# Supplementary Note: Substitutions at the Interface Between a Minibinder and a Cupin Domain-Containing Protein from Kribbella

Target, cupin domain-containing protein from Kribbella: MLDRHVVRRPGLLVGDIQVVTADHPDPQHNPRHSRTLRATPIAGQFPQRQTVAMSEPVRVIKAGDLVAADPTAGMLRMRAFELPILWAGQVITQPGAISGWHHHDRNESSLYIVSGVLRLEFEGTDEYLDAVAGDFVHVPAFTVHRESNPTDDPSLAIIARAGGGIPTVNVDPPPRG

Starting minibinder, the first reference: MPIRHYSPEQVQRLKAFVRRVYGGPERAYRQALRALREQIRRINAAAARGEDPTALDDPDNWI

Modelled complex:
């Protein structure tokens, strides 16, 4: 039974929420990629999923090459790749699982729900949003939220997160009113 | 709202789901199944102690 309860946000921008300008600092050229890399080589110590000196061939990450990420209670993650400003994978949220409250610093998340239900709660309201198969979810930067699966079936989502900030910042539950 | 204990039937449904998602690529399936079993074990153990298993985690990788 899916709950299509929709949260009505006021659309208010607060504080320094000027991030929608998503500006690149200089249009002339961005020397961010590989230009100034001086990293000491770490050969053989890690699976070389990310090599700063080698950029940008198109890759296909095969389903057999997904890697289990650190487990969290109720959420199984299989990571496809992890790059300095972008990473992606899959998450299975077990029935009844619920995360702690958190945000992702300057990172934004995009999810696509393959099956099941993912429930999103977020700061500023006591209401929630349910995402179901075929839906997309956008979690903006600095947005305090938590996710859960309120159903008896697992959910599967594809996630991408971008921004290069702190991956997860756990916080106390926001006030209810 | 958190499930405090997964029954044997729920565990079988979860295993079948993991097989549907990852069963073709054997390496990914084995990793996913191992991770699922460990999570179920932790959750059911916390429930047996009367604890909320999500209150015990402070993970770096929530969604």
């Amino acid at each position: 039974m899916l709950d299509r309860h929709v949260v009505r946000r006021p659309g208010l921008l607060v504080g320094d929420i000027q991030v929608v300008t998503a500006d690149h600092p200089d249009p002339q050229h961005n020397p961010r990629h590989s230009r100034t890399l001086r990293a000491t080589p770490i050969a053989g110590q890690f699976p070389q999923r990310q090599t700063v000196a080698m950029s940008e061939p198109v890759r296909v990450i095969k389903a057999g090459d997904l890697v289990a990420a650190d487990p969290t209670a109720g959420m199984l993650r299989m990571r496809a790749f992890e790059l300095p400003i972008l990473w992606a994978g899959q998450v299975i949220t077990q029935p009844g699982a619920i995360s702690g409250w958190h945000h992702h610093d300057r990172n934004e998340s995009s999810l696509y729900i393959v099956s099941g239900v993912l429930r999103l709660e977020f700061e500023g309201t006591d209401e929630y949003l349910d995402a179901v198969a075929g839906d997309f979810v956008h979690v903006p930067a600095f947005t305090v939220h938590r996710e859960s699966n309120p159903t008896d079936d697992p959910s599967l989502a594809i996630i991408a997160r971008a921004g290069g900030g702190i991956p997860t910042v756990n916080v106390d539950p926001p006030p209810r009113g | 709202m958190p499930i405090r204990h997964y029954s044997p039937e729920q565990v079988q449904r979860l295993k079948a789901f993991v097989r549907r998602v990852y069963g073709g690529p054997e390496r990914a399936y084995r990793q996913a199944l191992r991770a699922l079993r460990e999570q179920i074990r932790r959750i059911n153990a916390a429930a047996a102690r009367g604890e909320d298993p999500t209150a015990l985690d402070d993970p770096d990788n929530w969604i």

All structures and binding outcomes described here are computational predictions; none comes from a laboratory measurement.

## Helix 1 and the start of helix 2

The binder is altered by F17Q. Its predicted grip on the target is thereby loosened, and the reference stays as it was. In the reference, the binder's Phe17, on helix 1, packs against Ile92, Pro154 and Leu156 of the target. The model gives Gln17 no reliable placement, so its new contacts cannot be read. A likely reason is that glutamine, polar and without an aromatic ring, suits this largely nonpolar patch less well.

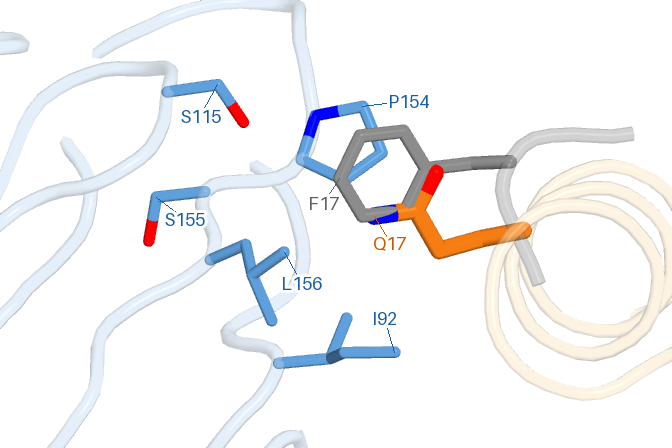
Close-up of F17Q, with the old side chain in gray, the new one in orange and target residues Ile92, Ser115, Pro154, Ser155 and Leu156 in blue. Each close-up shows one of several predicted models, with close polar atoms joined by dashes; only those that persist from model to model count as bonds in the text.

Relative to the reference, the candidate carrying A28N, D58L and N61D is predicted to bind worse, and it is not carried forward. The binder's Ala28, on helix 2, packs on the target's Gly64. In the C-terminal loop, Asp58 only grazes the target's Asn170, while Asn61 packs on Arg77 and hydrogen-bonds to it through its own backbone. None of the three new side chains is placed reliably, so the contacts do not show which substitution is responsible.

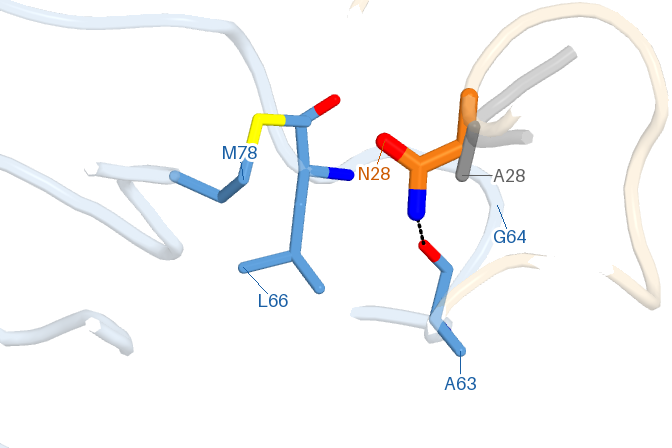
Close-up of A28N, with target residues Ala63, Gly64, Leu66 and Met78.

Comment attached to P25S with A28N: the pair seems to help predicted binding, and both substitutions enter the reference. Pro25, in the loop before helix 2, packs on the target's Ala63 and Gly64. Ser25 keeps the contact with Gly64 and adds a side-chain hydrogen bond to that residue's backbone. Asn28 likewise hydrogen-bonds to the backbone of Ala63 and Leu66, and packs on Gly64 and Met78. The gain plausibly comes from polar side chains meeting exposed backbone, though the two contributions cannot be separated.

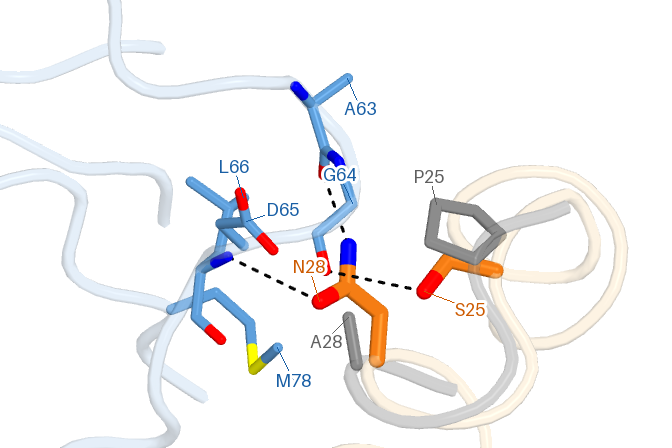
Close-up of P25S and A28N, with target residues Ala63, Gly64, Asp65, Leu66 and Met78.

For the F17L variant, the predicted strength of binding shrinks by a large margin, and the reference keeps Phe17. The aromatic side chain had been packing on the target's Ile92, Pro154 and Leu156, whereas Leu17 has no dependable placement. Leucine is nonpolar, so greasiness alone does not seem to be enough here. The smaller side chain, lacking a ring, probably fills the patch less well.

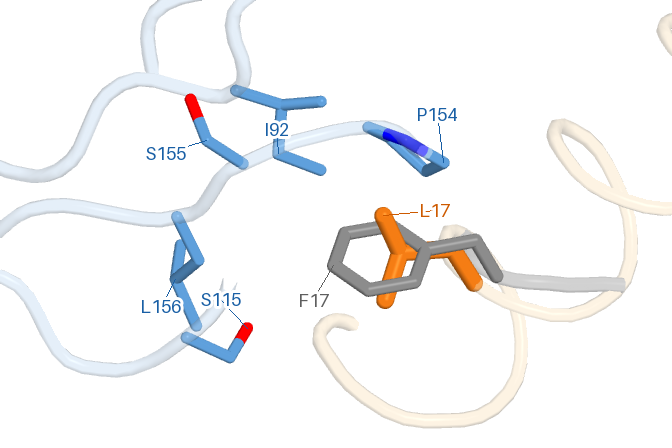
Close-up of F17L, the variant laid onto the earlier design's pose, with target residues Ile92, Ser115, Pro154, Ser155 and Leu156.

The binder is altered by N28F and E38I. Its predicted grip on the target is thereby loosened greatly, and neither substitution is kept. Asn28 gives up a side chain that hydrogen-bonds to the backbone of the target's Ala63 and Leu66; phenylalanine's side chain cannot form such bonds. Glu38, further along helix 2, only brushes the target's Pro71. Neither new residue is placed with confidence. The lost polar contacts at position 28 may matter, but the share due to E38I is unknown.

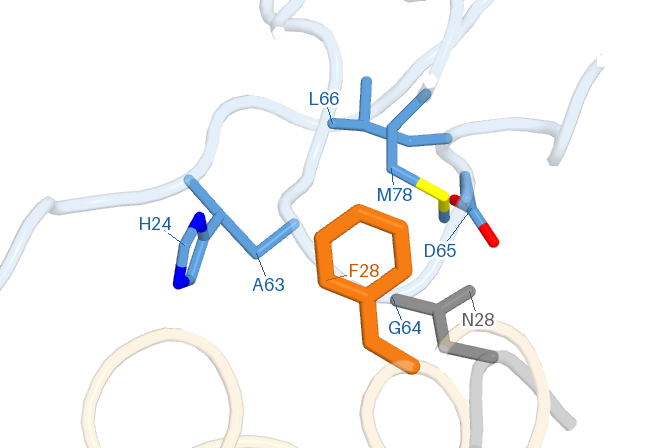
Close-up of N28F, with target residues His24, Ala63, Gly64, Asp65, Leu66 and Met78.

## Helix 1 and the C-terminal loop

Relative to the reference, L14M with N61D is predicted to bind better, and both substitutions are carried forward. On helix 1, Leu14 packs on the target's Gln94, Pro95 and Pro154; Met14 keeps only Gln94. In the C-terminal loop, Asn61 packs on Asp70 and bonds through its backbone to Arg77. Asp61 keeps that backbone bond and gains salt bridges with Arg77 and Arg79. The new charge pairing is the likelier source of the gain, although the substitutions are not tested apart.

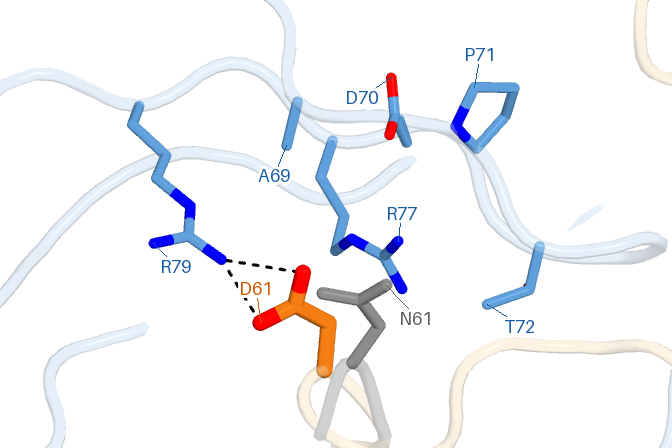
Close-up of N61D, with target residues Ala69, Asp70, Pro71, Thr72, Arg77 and Arg79.

Comment attached to T54V, P59G and D60R: together they seem to help predicted binding, and all three join the reference. Thr54 barely meets the target's Ile98, while Val54 packs on Ser99. Gly59 retains the backbone hydrogen bond that Pro59 makes to Thr168. Asp60 also bonds to Thr168 through its backbone; Arg60 keeps this and adds a salt bridge with the target's Asp70. Replacing a negative charge with a positive one near Asp70 may contribute, but no single substitution can take the credit.

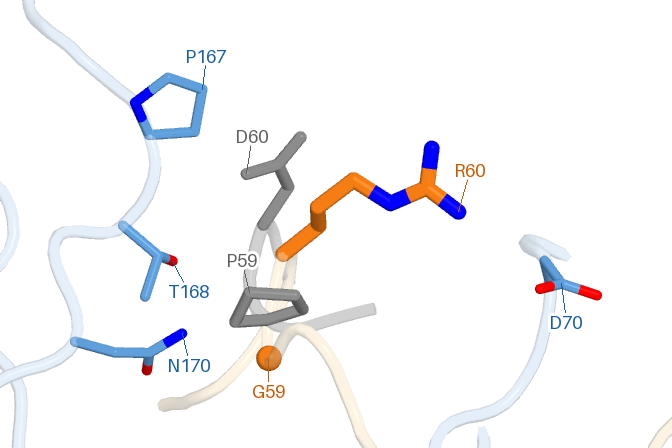
Close-up of P59G and D60R, with target residues Asp70, Pro167, Thr168 and Asn170.

## Helix 2 and its flanking loops

For the S25D, A32K and D58G variant, the predicted strength of binding shrinks by a large margin; the reference is unchanged. Ser25 loses its hydrogen bond to the backbone of the target's Gly64, and Asp25 merely touches that residue. Lys32, on helix 2, still packs on Met78 as Ala32 does. Asp58 holds the target's Asn170 through a backbone hydrogen bond, which Gly58 lacks. Contacts fail at both loop positions, which may explain the decline without dividing the blame.

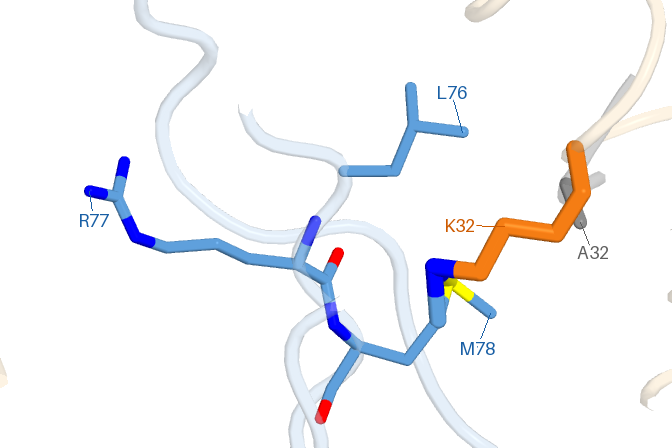
Close-up of A32K, with target residues Leu76, Arg77 and Met78.

The binder is altered by R37E and D58L. Its predicted grip on the target is thereby loosened, and neither substitution is retained. Residue 37, on helix 2, has no steady target contact as either arginine or glutamate. At position 58, the backbone hydrogen bond to the target's Asn170 fades to a marginal contact. That loss is a plausible reason, though R37E could also contribute.

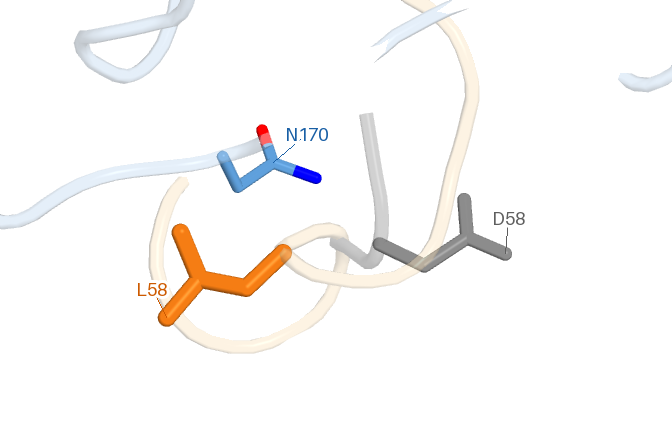
Close-up of D58L, with target residue Asn170.

Relative to the reference, Y22F with N28M and I63V is predicted to bind much worse, and the reference stands. On helix 1, Phe22 still packs on the target's Met78 but loses Tyr22's hydrogen bond to Gln90. Met28 keeps the packing of Asn28 without its hydrogen bonds to the backbone of Ala63 and Leu66. Near the C-terminus, Val63 retains most of Ile63's contacts. The loss of polar side-chain contacts at positions 22 and 28 is the likelier problem.

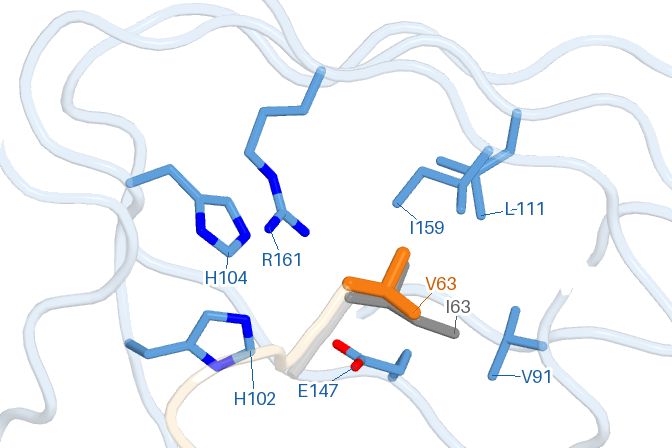
Close-up of I63V, with target residues Val91, His102, His104, Leu111, Glu147, Ile159 and Arg161.

Comment attached to I3V, D57S and D58N: the trio seems to hurt predicted binding badly, and none is adopted. Ile3, near the N-terminus, only skims the target's Pro95 and Gly96. Asp57 packs on Thr72 and hydrogen-bonds to the backbone of Ala73, while Asp58 bonds through its backbone to Asn170. The replacements keep no steady contact at any of the three positions. Losing the anchors at 57 and 58 probably matters most.

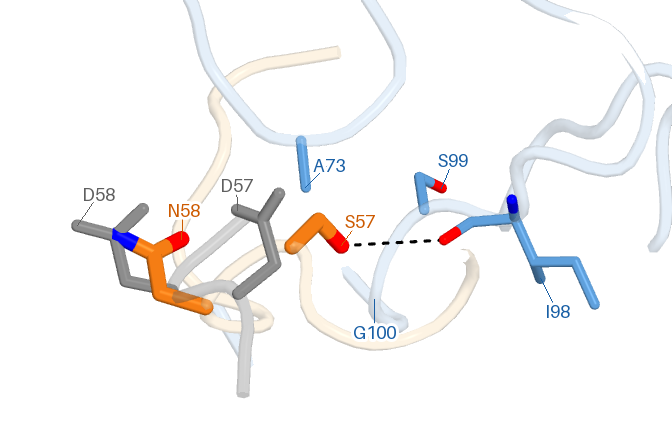
Close-up of D57S and D58N, the old binder laid onto the new pose, with target residues Ala73, Ile98, Ser99 and Gly100.

For the D58L variant, the predicted strength of binding shrinks, and Asp58 remains in the reference. This candidate isolates the substitution. The backbone hydrogen bond to the target's Asn170 disappears, and Leu58 makes no steady contact in its place. Exchanging a charged residue for a nonpolar one probably disfavors the loop's placement here.

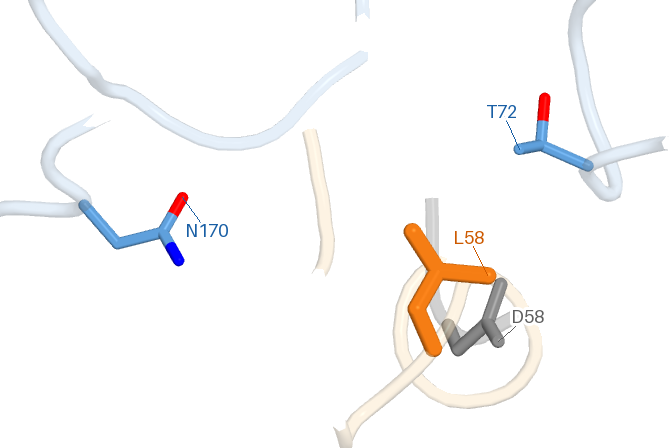
Close-up of D58L, with target residues Thr72 and Asn170.

The binder is altered by I40V. Its predicted grip on the target is thereby tightened, and Val40 enters the reference. Neither isoleucine nor valine at this helix 2 position steadily touches the target. A few contacts elsewhere even vanish, including that of the binder's Tyr6 with Pro95, so the contacts do not explain the gain.

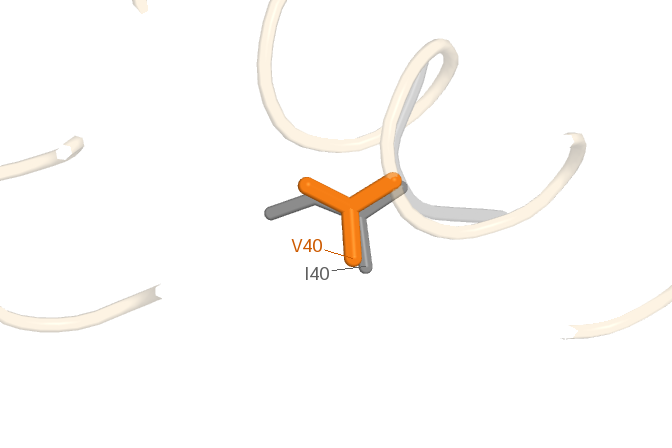
Close-up of I40V, with no target residue close enough to be drawn.

## Helix 1, helix 2 and the loops together

Relative to the reference, F17L with V54D and D57P is predicted to bind much worse, and all three are set aside. Phe17 packs on the target's Ile92, Pro154 and Leu156. Val54 lies loosely near Ala73 and Ile98 to Gly100, and Asp57 hydrogen-bonds to the backbone of Ala73. No replacement has a trustworthy placement. Losing the aromatic side chain at 17 likely contributes, with the other shares unresolved.

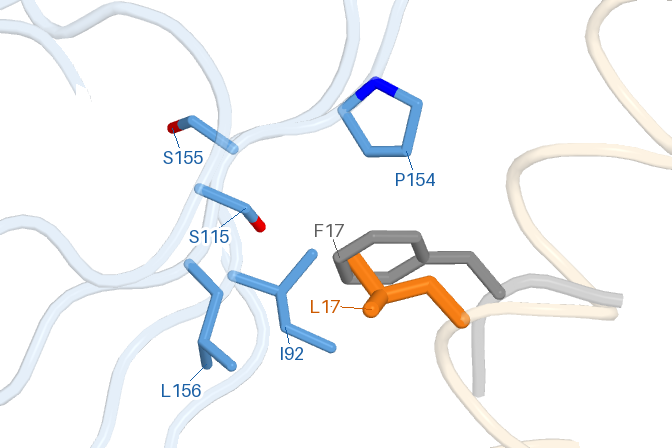
Close-up of F17L, with target residues Ile92, Ser115, Pro154, Ser155 and Leu156.

Comment attached to R27L, V54F and R60S: together they seem to hurt predicted binding, so the reference persists. Arg27, on helix 2, forms a salt bridge with the target's Asp65, which uncharged Leu27 cannot. Phe54 gains packing on Ala73, Gly74, Gly96, Ala97 and Ile98. Ser60 only weakly retains Arg60's contact with Thr168. The added aromatic packing apparently does not make up for the losses.

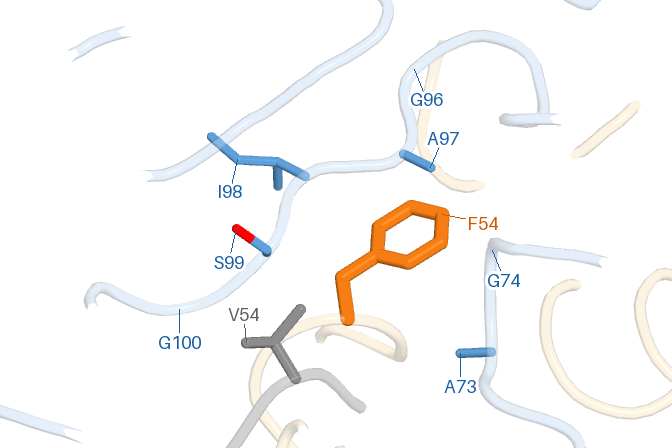
Close-up of V54F, with target residues Ala73, Gly74, Gly96, Ala97, Ile98, Ser99 and Gly100.

For the S25A and D58N variant, the predicted strength of binding shrinks by a large margin, and the reference is kept. Ala25 lacks the hydroxyl of Ser25 and loses the hydrogen bond to the backbone of the target's Gly64. Asn58 barely touches Asn170, where Asp58 makes a backbone hydrogen bond. Both losses may contribute.

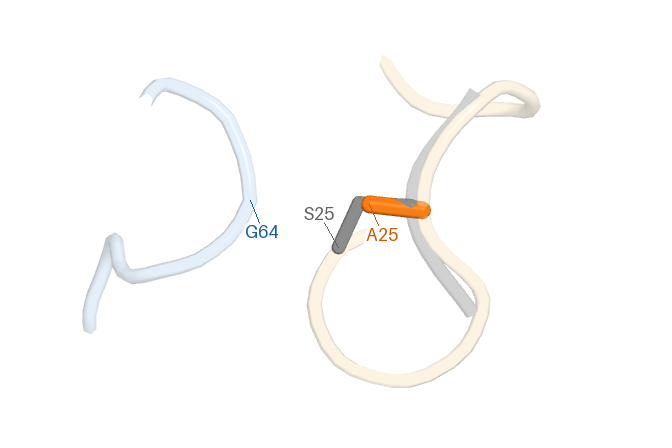
Close-up of S25A, with target residue Gly64.

The binder is altered by N28A and Q31E. Its predicted grip on the target is thereby loosened, and neither substitution is taken up. Ala28 keeps its packing on the target's Gly64 but loses the hydrogen bonds to the backbone of Ala63 and Leu66. Glu31 keeps Gln31's bond to the backbone of Ala68 but not the one to Leu66. Fewer polar contacts along this stretch probably account for the decline.

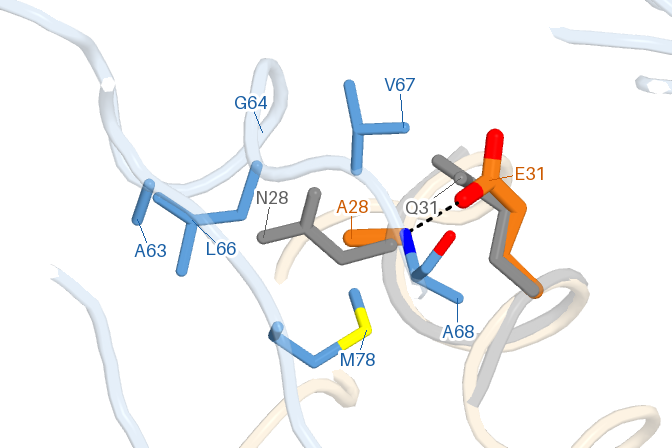
Close-up of N28A and Q31E, the old binder laid onto the new pose, with target residues Ala63, Gly64, Leu66, Val67, Ala68 and Met78.

The best design overall is the reference that took up I40V. It is predicted to bind far better than the starting minibinder, and carries L14M, P25S, A28N, I40V, T54V, P59G, D60R and N61D.

Final minibinder: MPIRHYSPEQVQRMKAFVRRVYGGSERNYRQALRALREQVRRINAAAARGEDPVALDDGRDWI

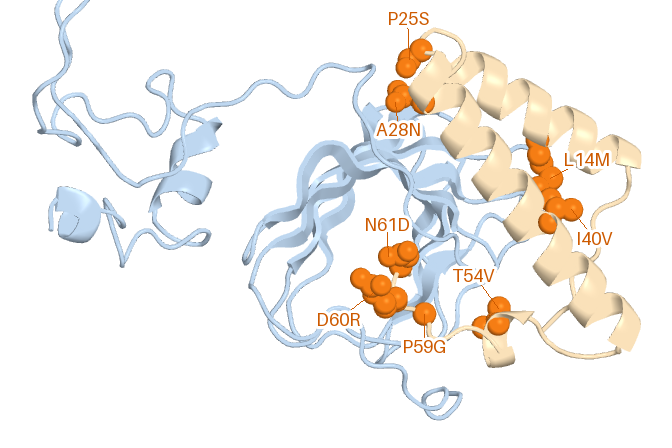
The whole final complex, with the target in pale blue, the binder in pale orange and side chains that differ from the start as orange spheres.

## What this target wants from a binder

The predictions favor an aromatic Phe17 against the target's Ile92, Pro154 and Leu156: both leucine and glutamine do worse there. Around Ala63, Gly64 and Leu66, they favor small or medium polar side chains that reach the target's backbone, with Ser25 and Asn28 the best pair seen. Alanine or aspartate at 25, and alanine, methionine or phenylalanine at 28, all accompany losses, though always alongside other substitutions.

In the C-terminal loop, Asp58 is best left alone. Leucine fails there by itself, and asparagine and glycine appear only in losing combinations. Asp57 also looks worth keeping. An acidic residue at 61 suits the target's Arg77 and Arg79, while basic residues suit its acids, as Arg27 does with Asp65 and Arg42 with Asp70. These charge lessons remain tentative, because the relevant substitutions were never tested alone. What to avoid is trading a polar anchor for nonpolar bulk, even where the bulk finds new packing, as Phe54 does in a losing combination. The benefit of Val40 is a reminder that some predicted gains have no visible cause at the interface.